Side-chain replacements in an antibody Fv against a Myxococcota nucleotidyltransferase domain

The target is a nucleotidyltransferase domain-containing protein from Myxococcota: MDAEHIAGVPRPPGPGGRPSTPLDVRPLRVLLERIEARFHPEQVWLFGSRARGEASPDSDWDLLVVVPDSLLDVDLDPVVAWRLQRGSGVRADVIPCRASEFRSDRDTVNTIAYSATHDGFRLDER

The starting Fv has a heavy chain (HC) and a light chain (LC), each numbered sequentially: VH: EVQLVQSGAEVKKPGESLKISCKGSGYTSDNFFIAWVRQMPGKGLEWMGMIWMKYLITRYSPSFQGQVTISADKSITTAYLQWSSLKASDTAMYYCARVDLSLGSAMDYWGQGTLVTVSS VL: DIVMTQTPLSSPVTLGQPASISCRSSQSLVDDDGDTRLSWLQQRPGQPPRLLIYKVSNRFSGVPDRFSGSGAGTDFTLKISRVEAEDVGVYYCMQNLYGPMTFGGGTKVEIK

Computed backbone of the complex, before any changes:
Amino acid sequence: MDAEHIAGVPRPPGPGGRPSTPLDVRPLRVLLERIEARFHPEQVWLFGSRARGEASPDSDWDLLVVVPDSLLDVDLDPVVAWRLQRGSGVRADVIPCRASEFRSDRDTVNTIAYSATHDGFRLDER
Amino acid sequence: EVQLVQSGAEVKKPGESLKISCKGSGYTSDNFFIAWVRQMPGKGLEWMGMIWMKYLITRYSPSFQGQVTISADKSITTAYLQWSSLKASDTAMYYCARVDLSLGSAMDYWGQGTLVTVSS
Amino acid sequence: DIVMTQTPLSSPVTLGQPASISCRSSQSLVDDDGDTRLSWLQQRPGQPPRLLIYKVSNRFSGVPDRFSGSGAGTDFTLKISRVEAEDVGVYYCMQNLYGPMTFGGGTKVEIK
Repeated sequence: MDAEHIAGVPRPPGPGGRPSTPLDVRPLRVLLERIEARFHPEQVWLFGSRARGEASPDSDWDLLVVVPDSLLDVDLDPVVAWRLQRGSGVRADVIPCRASEFRSDRDTVNTIAYSATHDGFRLDER
Repeated sequence: EVQLVQSGAEVKKPGESLKISCKGSGYTSDNFFIAWVRQMPGKGLEWMGMIWMKYLITRYSPSFQGQVTISADKSITTAYLQWSSLKASDTAMYYCARVDLSLGSAMDYWGQGTLVTVSS
Repeated sequence: DIVMTQTPLSSPVTLGQPASISCRSSQSLVDDDGDTRLSWLQQRPGQPPRLLIYKVSNRFSGVPDRFSGSGAGTDFTLKISRVEAEDVGVYYCMQNLYGPMTFGGGTKVEIK
């Protein structure tokens, strides 16, 4: 409780999924620390092939970062997000979105928020 | 070889709609953005906005937000710039350019330009 | 928005002589990795812009070595060591750090 942790190891996918081994997210530790410092996110989700158990060792990490609606538009620039993963020890796509957009999109098929909440894992502590 | 090929010149009247295109070839679109840049006759360059081709996420300059729409069709590596209702002040040359994150977000390859002329 | 200010507006130059173009940003262009996100573009008459220099001093592929960039923080310079006829055109600095990305007003290089 007292030690700051990287977000916990994700649990296997929900019922009916095909988990073979627990997903190790410790390589994300540095990146998640930077994301916290830069965005102060409300939620962080892993999605994409690694979340579905379909990744190769070379696959990118796909992260959806749910940020407060008050965060400035300049801070949501994908160029800023790309810079965070450089030198973090992983190749990652870091995609920020506002909390209001996340709530609107999570029930809309073909959005990143839908993929994250239906096929993904939460990586943050609430 | 990286190329960006834009659609041809357009002559339009005020109030008409328009969609111009920028087709990329010779690269994979994953870590690139496509930016649109306006050059009014005899003037400098103005960044209008960009689209992240991998996720189709757009960002606009505040001066152009609500004035144009940037979109793309990833399956054919093509970005678009469109107006719902053209004004005479939209008369300009429009360039697309590839934003290369590995070069510090420099615009490394440019399209040939699309001249849009709006007059009554 | 980051304002980019170029001087001079026009630079008439004798063939074979050097040219120097200055650019100043309203704030630092240094990113979190210590790179400075400043580019130089050339636009020859009737042509699209092309990239000359990225990250202050790196020549893009195919750019002759007579073009060089320097600077730090907020003050930057493009130099052409020996101007050739093909160097006529307008040169733009550009910041690539924050959206909206912004250009300087341009410097016209012409042969006198």

Each effect reflects how a structure prediction rates the interface, so structures and outcomes alike are computed, not measured.

The first step, HC F33->V, alters a CDR-H1 ring that rests on target P78 and V79. The variant comes out behind the starting Fv in the prediction, so that Fv remains the parent sequence, the best design so far. No reliable pose emerges, but valine is probably too short to cover this nonpolar stretch of helix.

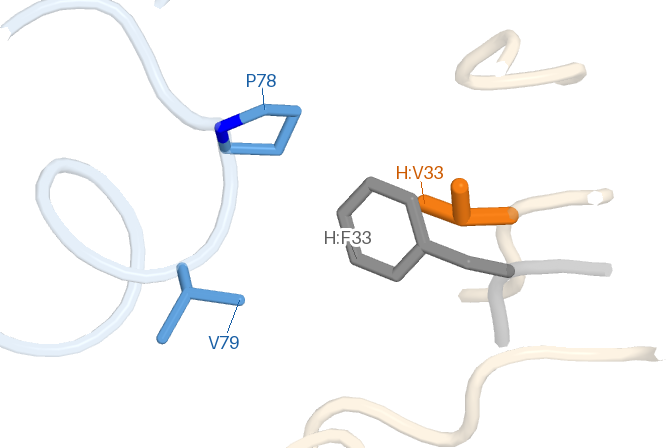
HC F33->V is shown beside target P78 and V79, with the old side chain gray, the new one orange and target residues blue. Each close-up shows one of several predicted models, with close polar atoms joined by dashes; the description keeps to bonds found in a majority of the models.

The next step pairs HC Y55->M with HC L101->M. In CDR-H2, Y55 lies against target F47, D93, I95 and I112 and hydrogen bonds to D62 and D93, while L101 in CDR-H3 meets target V79 and W82. The pair is predicted to diminish binding. Neither methionine can be placed with confidence; flexible chains may fill these sites less well than a ring and a branched residue.

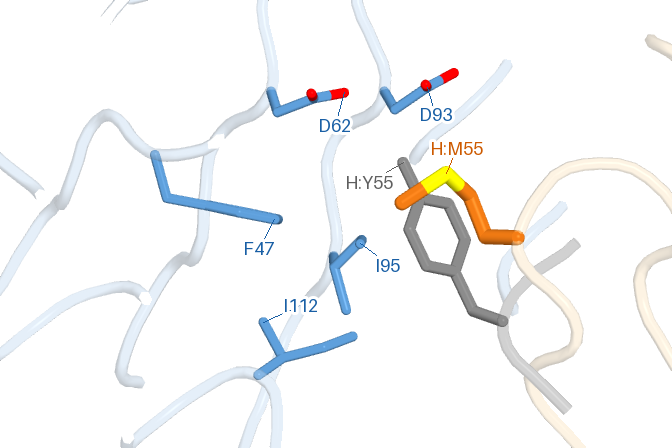
HC Y55->M is shown among target F47, D62, D93, I95 and I112.

HC W52->F and HC R59->M both fall in CDR-H2, where the tryptophan covers target P78, D93 and I95 and the arginine grazes L76 and D77. This variant comes out far behind in the prediction. Its geometry is uncertain, and although losing the broad indole surface is a plausible cause, the two effects cannot be separated.

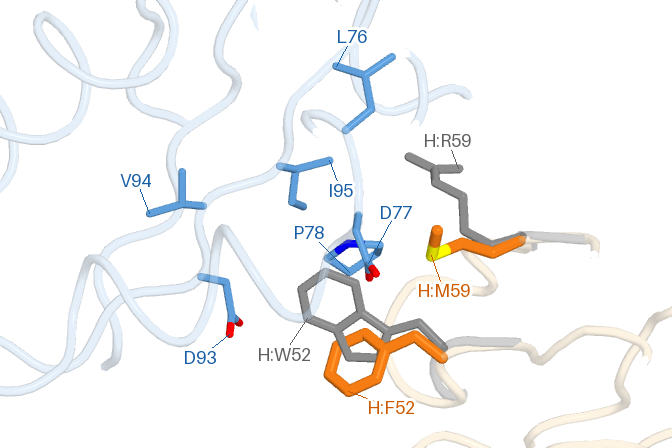
HC W52->F and HC R59->M are laid onto the parent pose near target L76, D77, P78, D93 and I95.

HC Y55->D exchanges the ring beside target D62 and D93, while LC D31->G removes a CDR-L1 side chain that leans on target R83. Together they are predicted to diminish binding greatly. The new contacts are unknown, but a carboxylate would probably be repelled by the two target aspartates, and glycine offers R83 no side chain.

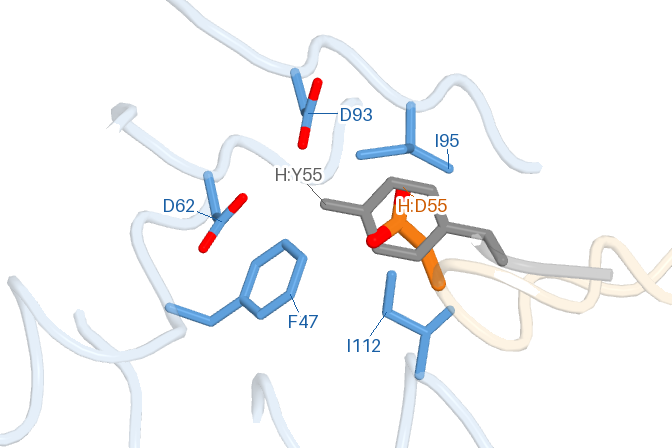
HC Y55->D appears with target F47, D62, D93, I95 and I112.

Another step combines HC L101->V, at the contact with target V79 and W82, and LC D33->N, at a salt bridge to target R86. The prediction puts it behind the parent sequence. There is no dependable structure to inspect, though valine's shorter reach and asparagine's lack of charge could each contribute.

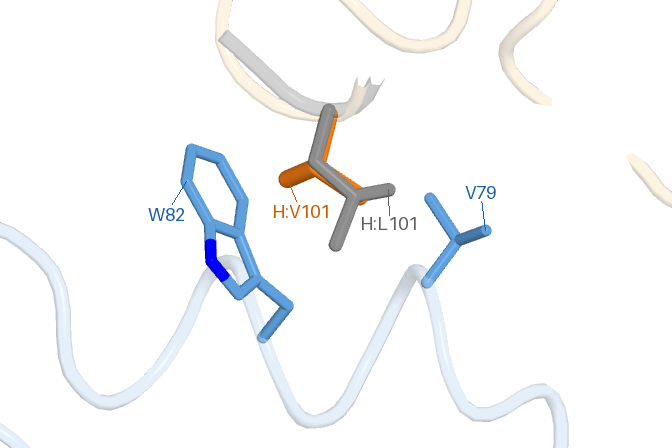
HC L101->V is overlaid on the parent pose beside target V79 and W82.

HC W52->N and HC R59->I revisit the indole over target P78, D93 and I95 and the arginine near L76 and D77. These replacements are predicted to diminish binding sharply, and leave the pose unsettled. A small polar amide is unlikely to stand in for tryptophan, although again both positions change at once.

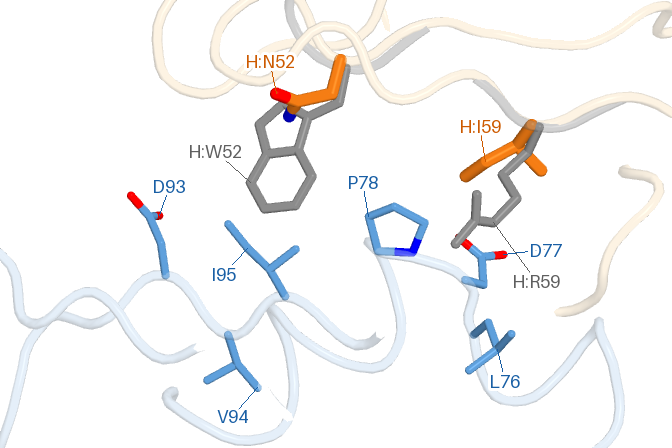
HC W52->N and HC R59->I are superimposed on the parent pose near target L76, D77, P78, D93 and I95.

HC K54->R alters the lysine that forms salt bridges with target D60 and D93, and HC Y55->F removes the neighbouring hydroxyl that bonds to D62 and D93. The combination comes out behind in the prediction, without a trustworthy pose. Charge and ring are both retained, so the cost may lie in arginine's bulk, the missing hydroxyl, or both.

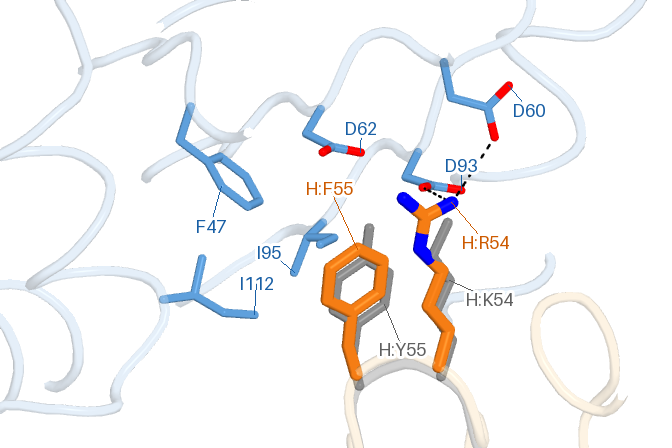
HC K54->R and HC Y55->F are drawn with target F47, D60, D62, D93, I95 and I112.

HC Y55->F is then paired with HC L101->F, changing the tyrosine at target D62 and D93 and the leucine on V79 and W82. In the prediction, this variant falls behind the parent sequence. Its contacts cannot be assigned; one possibility is that a rigid ring fits the leucine's site poorly.

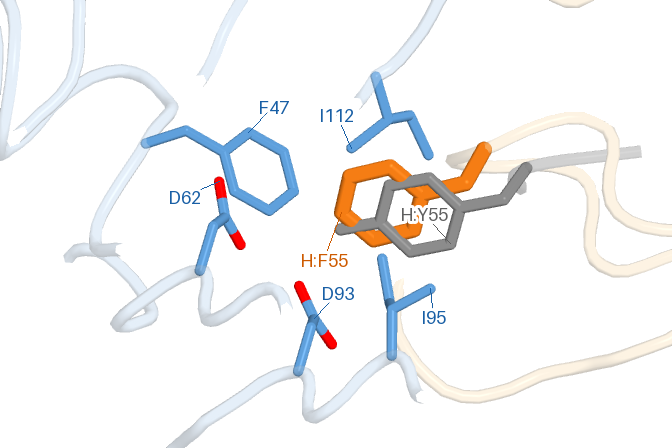
HC Y55->F is shown against target F47, D62, D93, I95 and I112.

HC N31->I changes a CDR-H1 residue in marginal contact with target D93, and HC L101->I moves the branch point of the side chain on V79 and W82. The step is predicted to diminish binding. With the pose in doubt, a poorer shape match and a nonpolar group near an aspartate are both only candidate explanations.

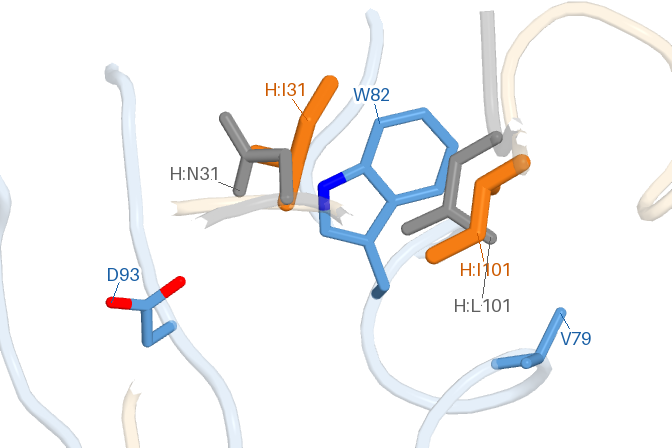
HC N31->I and HC L101->I appear with target V79, W82 and D93.

HC S102->D replaces a CDR-H3 serine that only brushes target W82. It comes out far ahead in the prediction and gives the new parent sequence. The aspartate makes the same faint contact, so direct contacts do not explain the gain. Added negative charge may suit the region around target R83 and R86, or may steady the binder's loop.

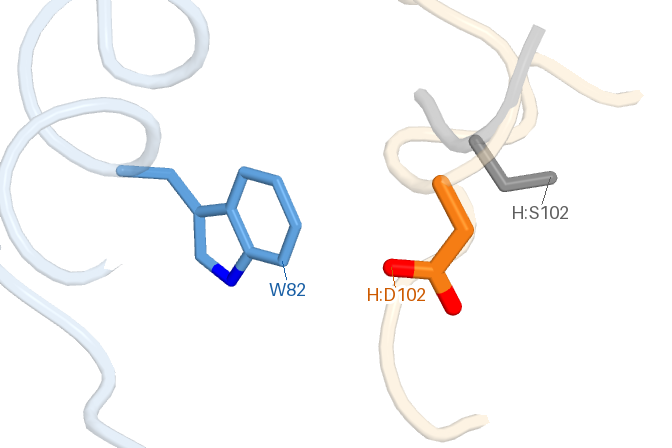
HC S102->D is shown next to target W82.

On this background, HC K54->V is combined with LC D32->Q. The lysine pairs with target D60 and D93, and the aspartate with target R38. The variant lands far behind in the prediction. No firm pose is obtained, but neither new residue can form a salt bridge, which suggests that charge pairing matters at one or both sites.

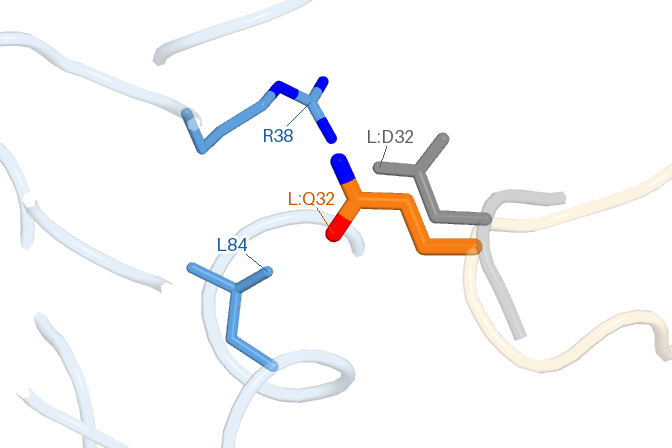
LC D32->Q is laid onto the parent pose near target R38 and L84.

The following step joins HC Y55->F to LC R37->Y. The HC tyrosine hydrogen bonds to target D62 and D93, while the LC arginine presses on target R83, close to the like charges of both R83 and R86. The pair is predicted to boost binding greatly, and both replacements enter the parent sequence. LC Y37 still lies against R83 and now hydrogen bonds to R86. HC F55 keeps the ring's packing without the hydrogen bonds, and HC K54 gains a salt bridge to target D62. Relief of charge repulsion is a plausible reason, given that HC Y55->F trails with other partners, but neither replacement is tested alone.

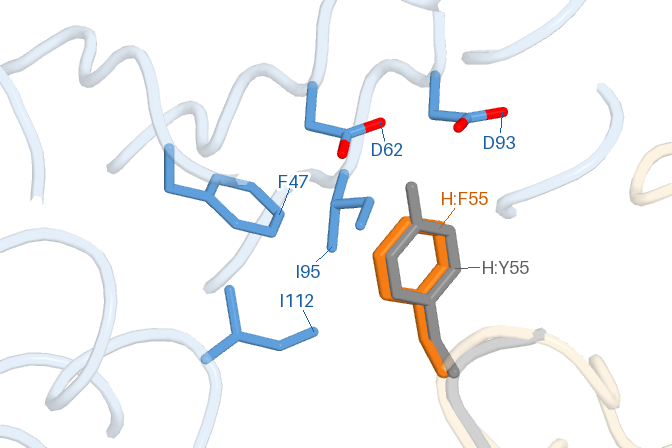
HC Y55->F is drawn among target F47, D62, D93, I95 and I112.

HC F55->H exchanges the ring now seated on target F47, D93, I95 and I112. It comes out about level in the prediction, and the parent sequence keeps phenylalanine. Histidine loses the I112 contact but hydrogen bonds to D93, and HC W52 picks up target W82, so the gains and losses may roughly cancel.

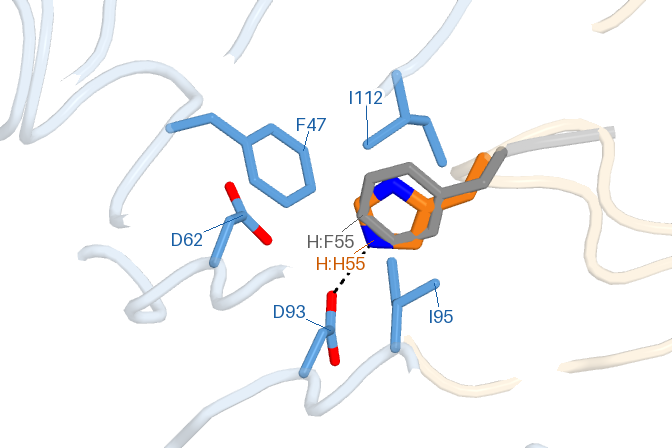
HC F55->H appears beside target F47, D62, D93, I95 and I112.

HC K54->Y replaces the lysine that bridges target D60, D62 and D93. This single change is predicted to diminish binding and is not retained. The tyrosine finds no consistent contact with the target, which supports the inference that this acidic cluster favors a positive charge.

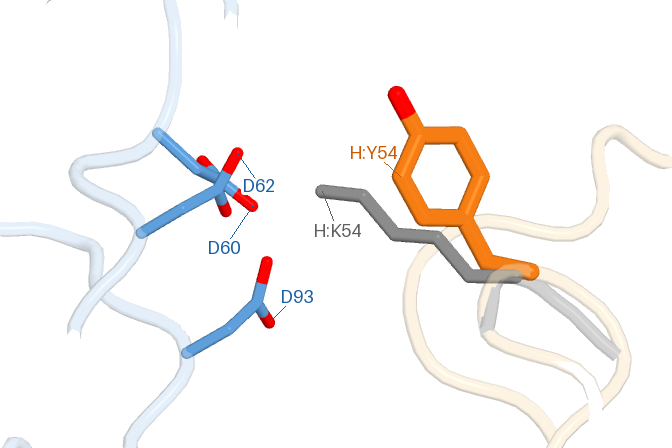
HC K54->Y is shown with target D60, D62 and D93.

HC R59->F alters an arginine that, in the current parent sequence, hydrogen bonds to the backbone of target L76 and rests on P78. Predicted binding is essentially unchanged, and arginine stays. The phenyl ring lies against target V74, D77 and P78, while HC K54 loses its bridge to D62; added packing may offset the lost polar contacts.

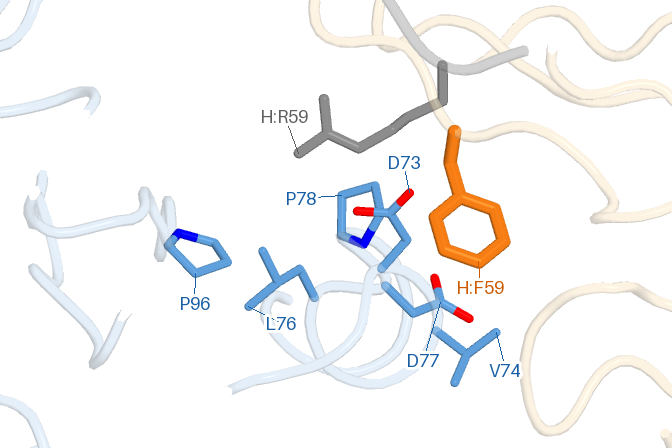
HC R59->F is drawn near target V74, L76, D77 and P78.

The best design overall carries HC Y55->F, HC S102->D and LC R37->Y, and comes out far ahead of the start in the prediction: VH: EVQLVQSGAEVKKPGESLKISCKGSGYTSDNFFIAWVRQMPGKGLEWMGMIWMKFLITRYSPSFQGQVTISADKSITTAYLQWSSLKASDTAMYYCARVDLDLGSAMDYWGQGTLVTVSS VL: DIVMTQTPLSSPVTLGQPASISCRSSQSLVDDDGDTYLSWLQQRPGQPPRLLIYKVSNRFSGVPDRFSGSGAGTDFTLKISRVEAEDVGVYYCMQNLYGPMTFGGGTKVEIK

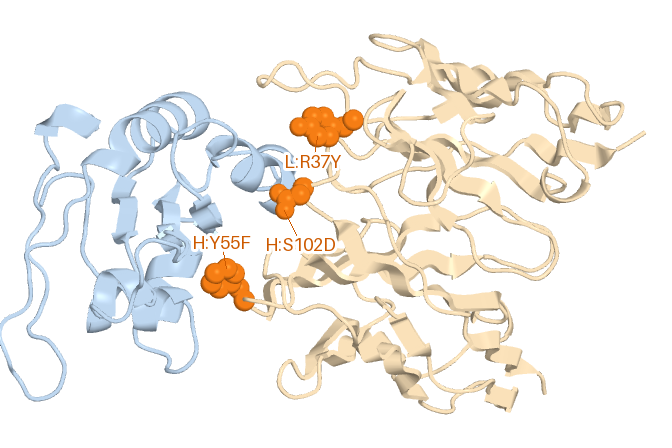
The whole final complex is shown with the target pale blue, the binder pale orange and the side chains that differ from the start as orange spheres.

Against this target, the predictions favor a nonpolar core flanked by complementary charges. HC F33 and HC W52 supply large rings around target P78, and HC L101 covers V79 and W82. Variants that alter them all trail, although only HC F33 is changed alone. HC position 55 suits a ring against target F47 and I95, with phenylalanine and histidine about equal, while HC position 59 accepts arginine or phenylalanine.

Around that core, the predictions favor lysine at HC position 54 facing target D60, D62 and D93, and aspartate at HC position 102 despite its minimal contact. Target R83 and R86 are met by LC D31, D33 and D35 and by a neutral tyrosine at LC position 37, the last supported only together with HC F55. On this computed evidence, much of it from paired replacements, a binder should avoid shrinking the core rings at HC positions 33 and 52, neutralizing its salt bridges, or placing like charges beside the target's acidic cluster or its arginines.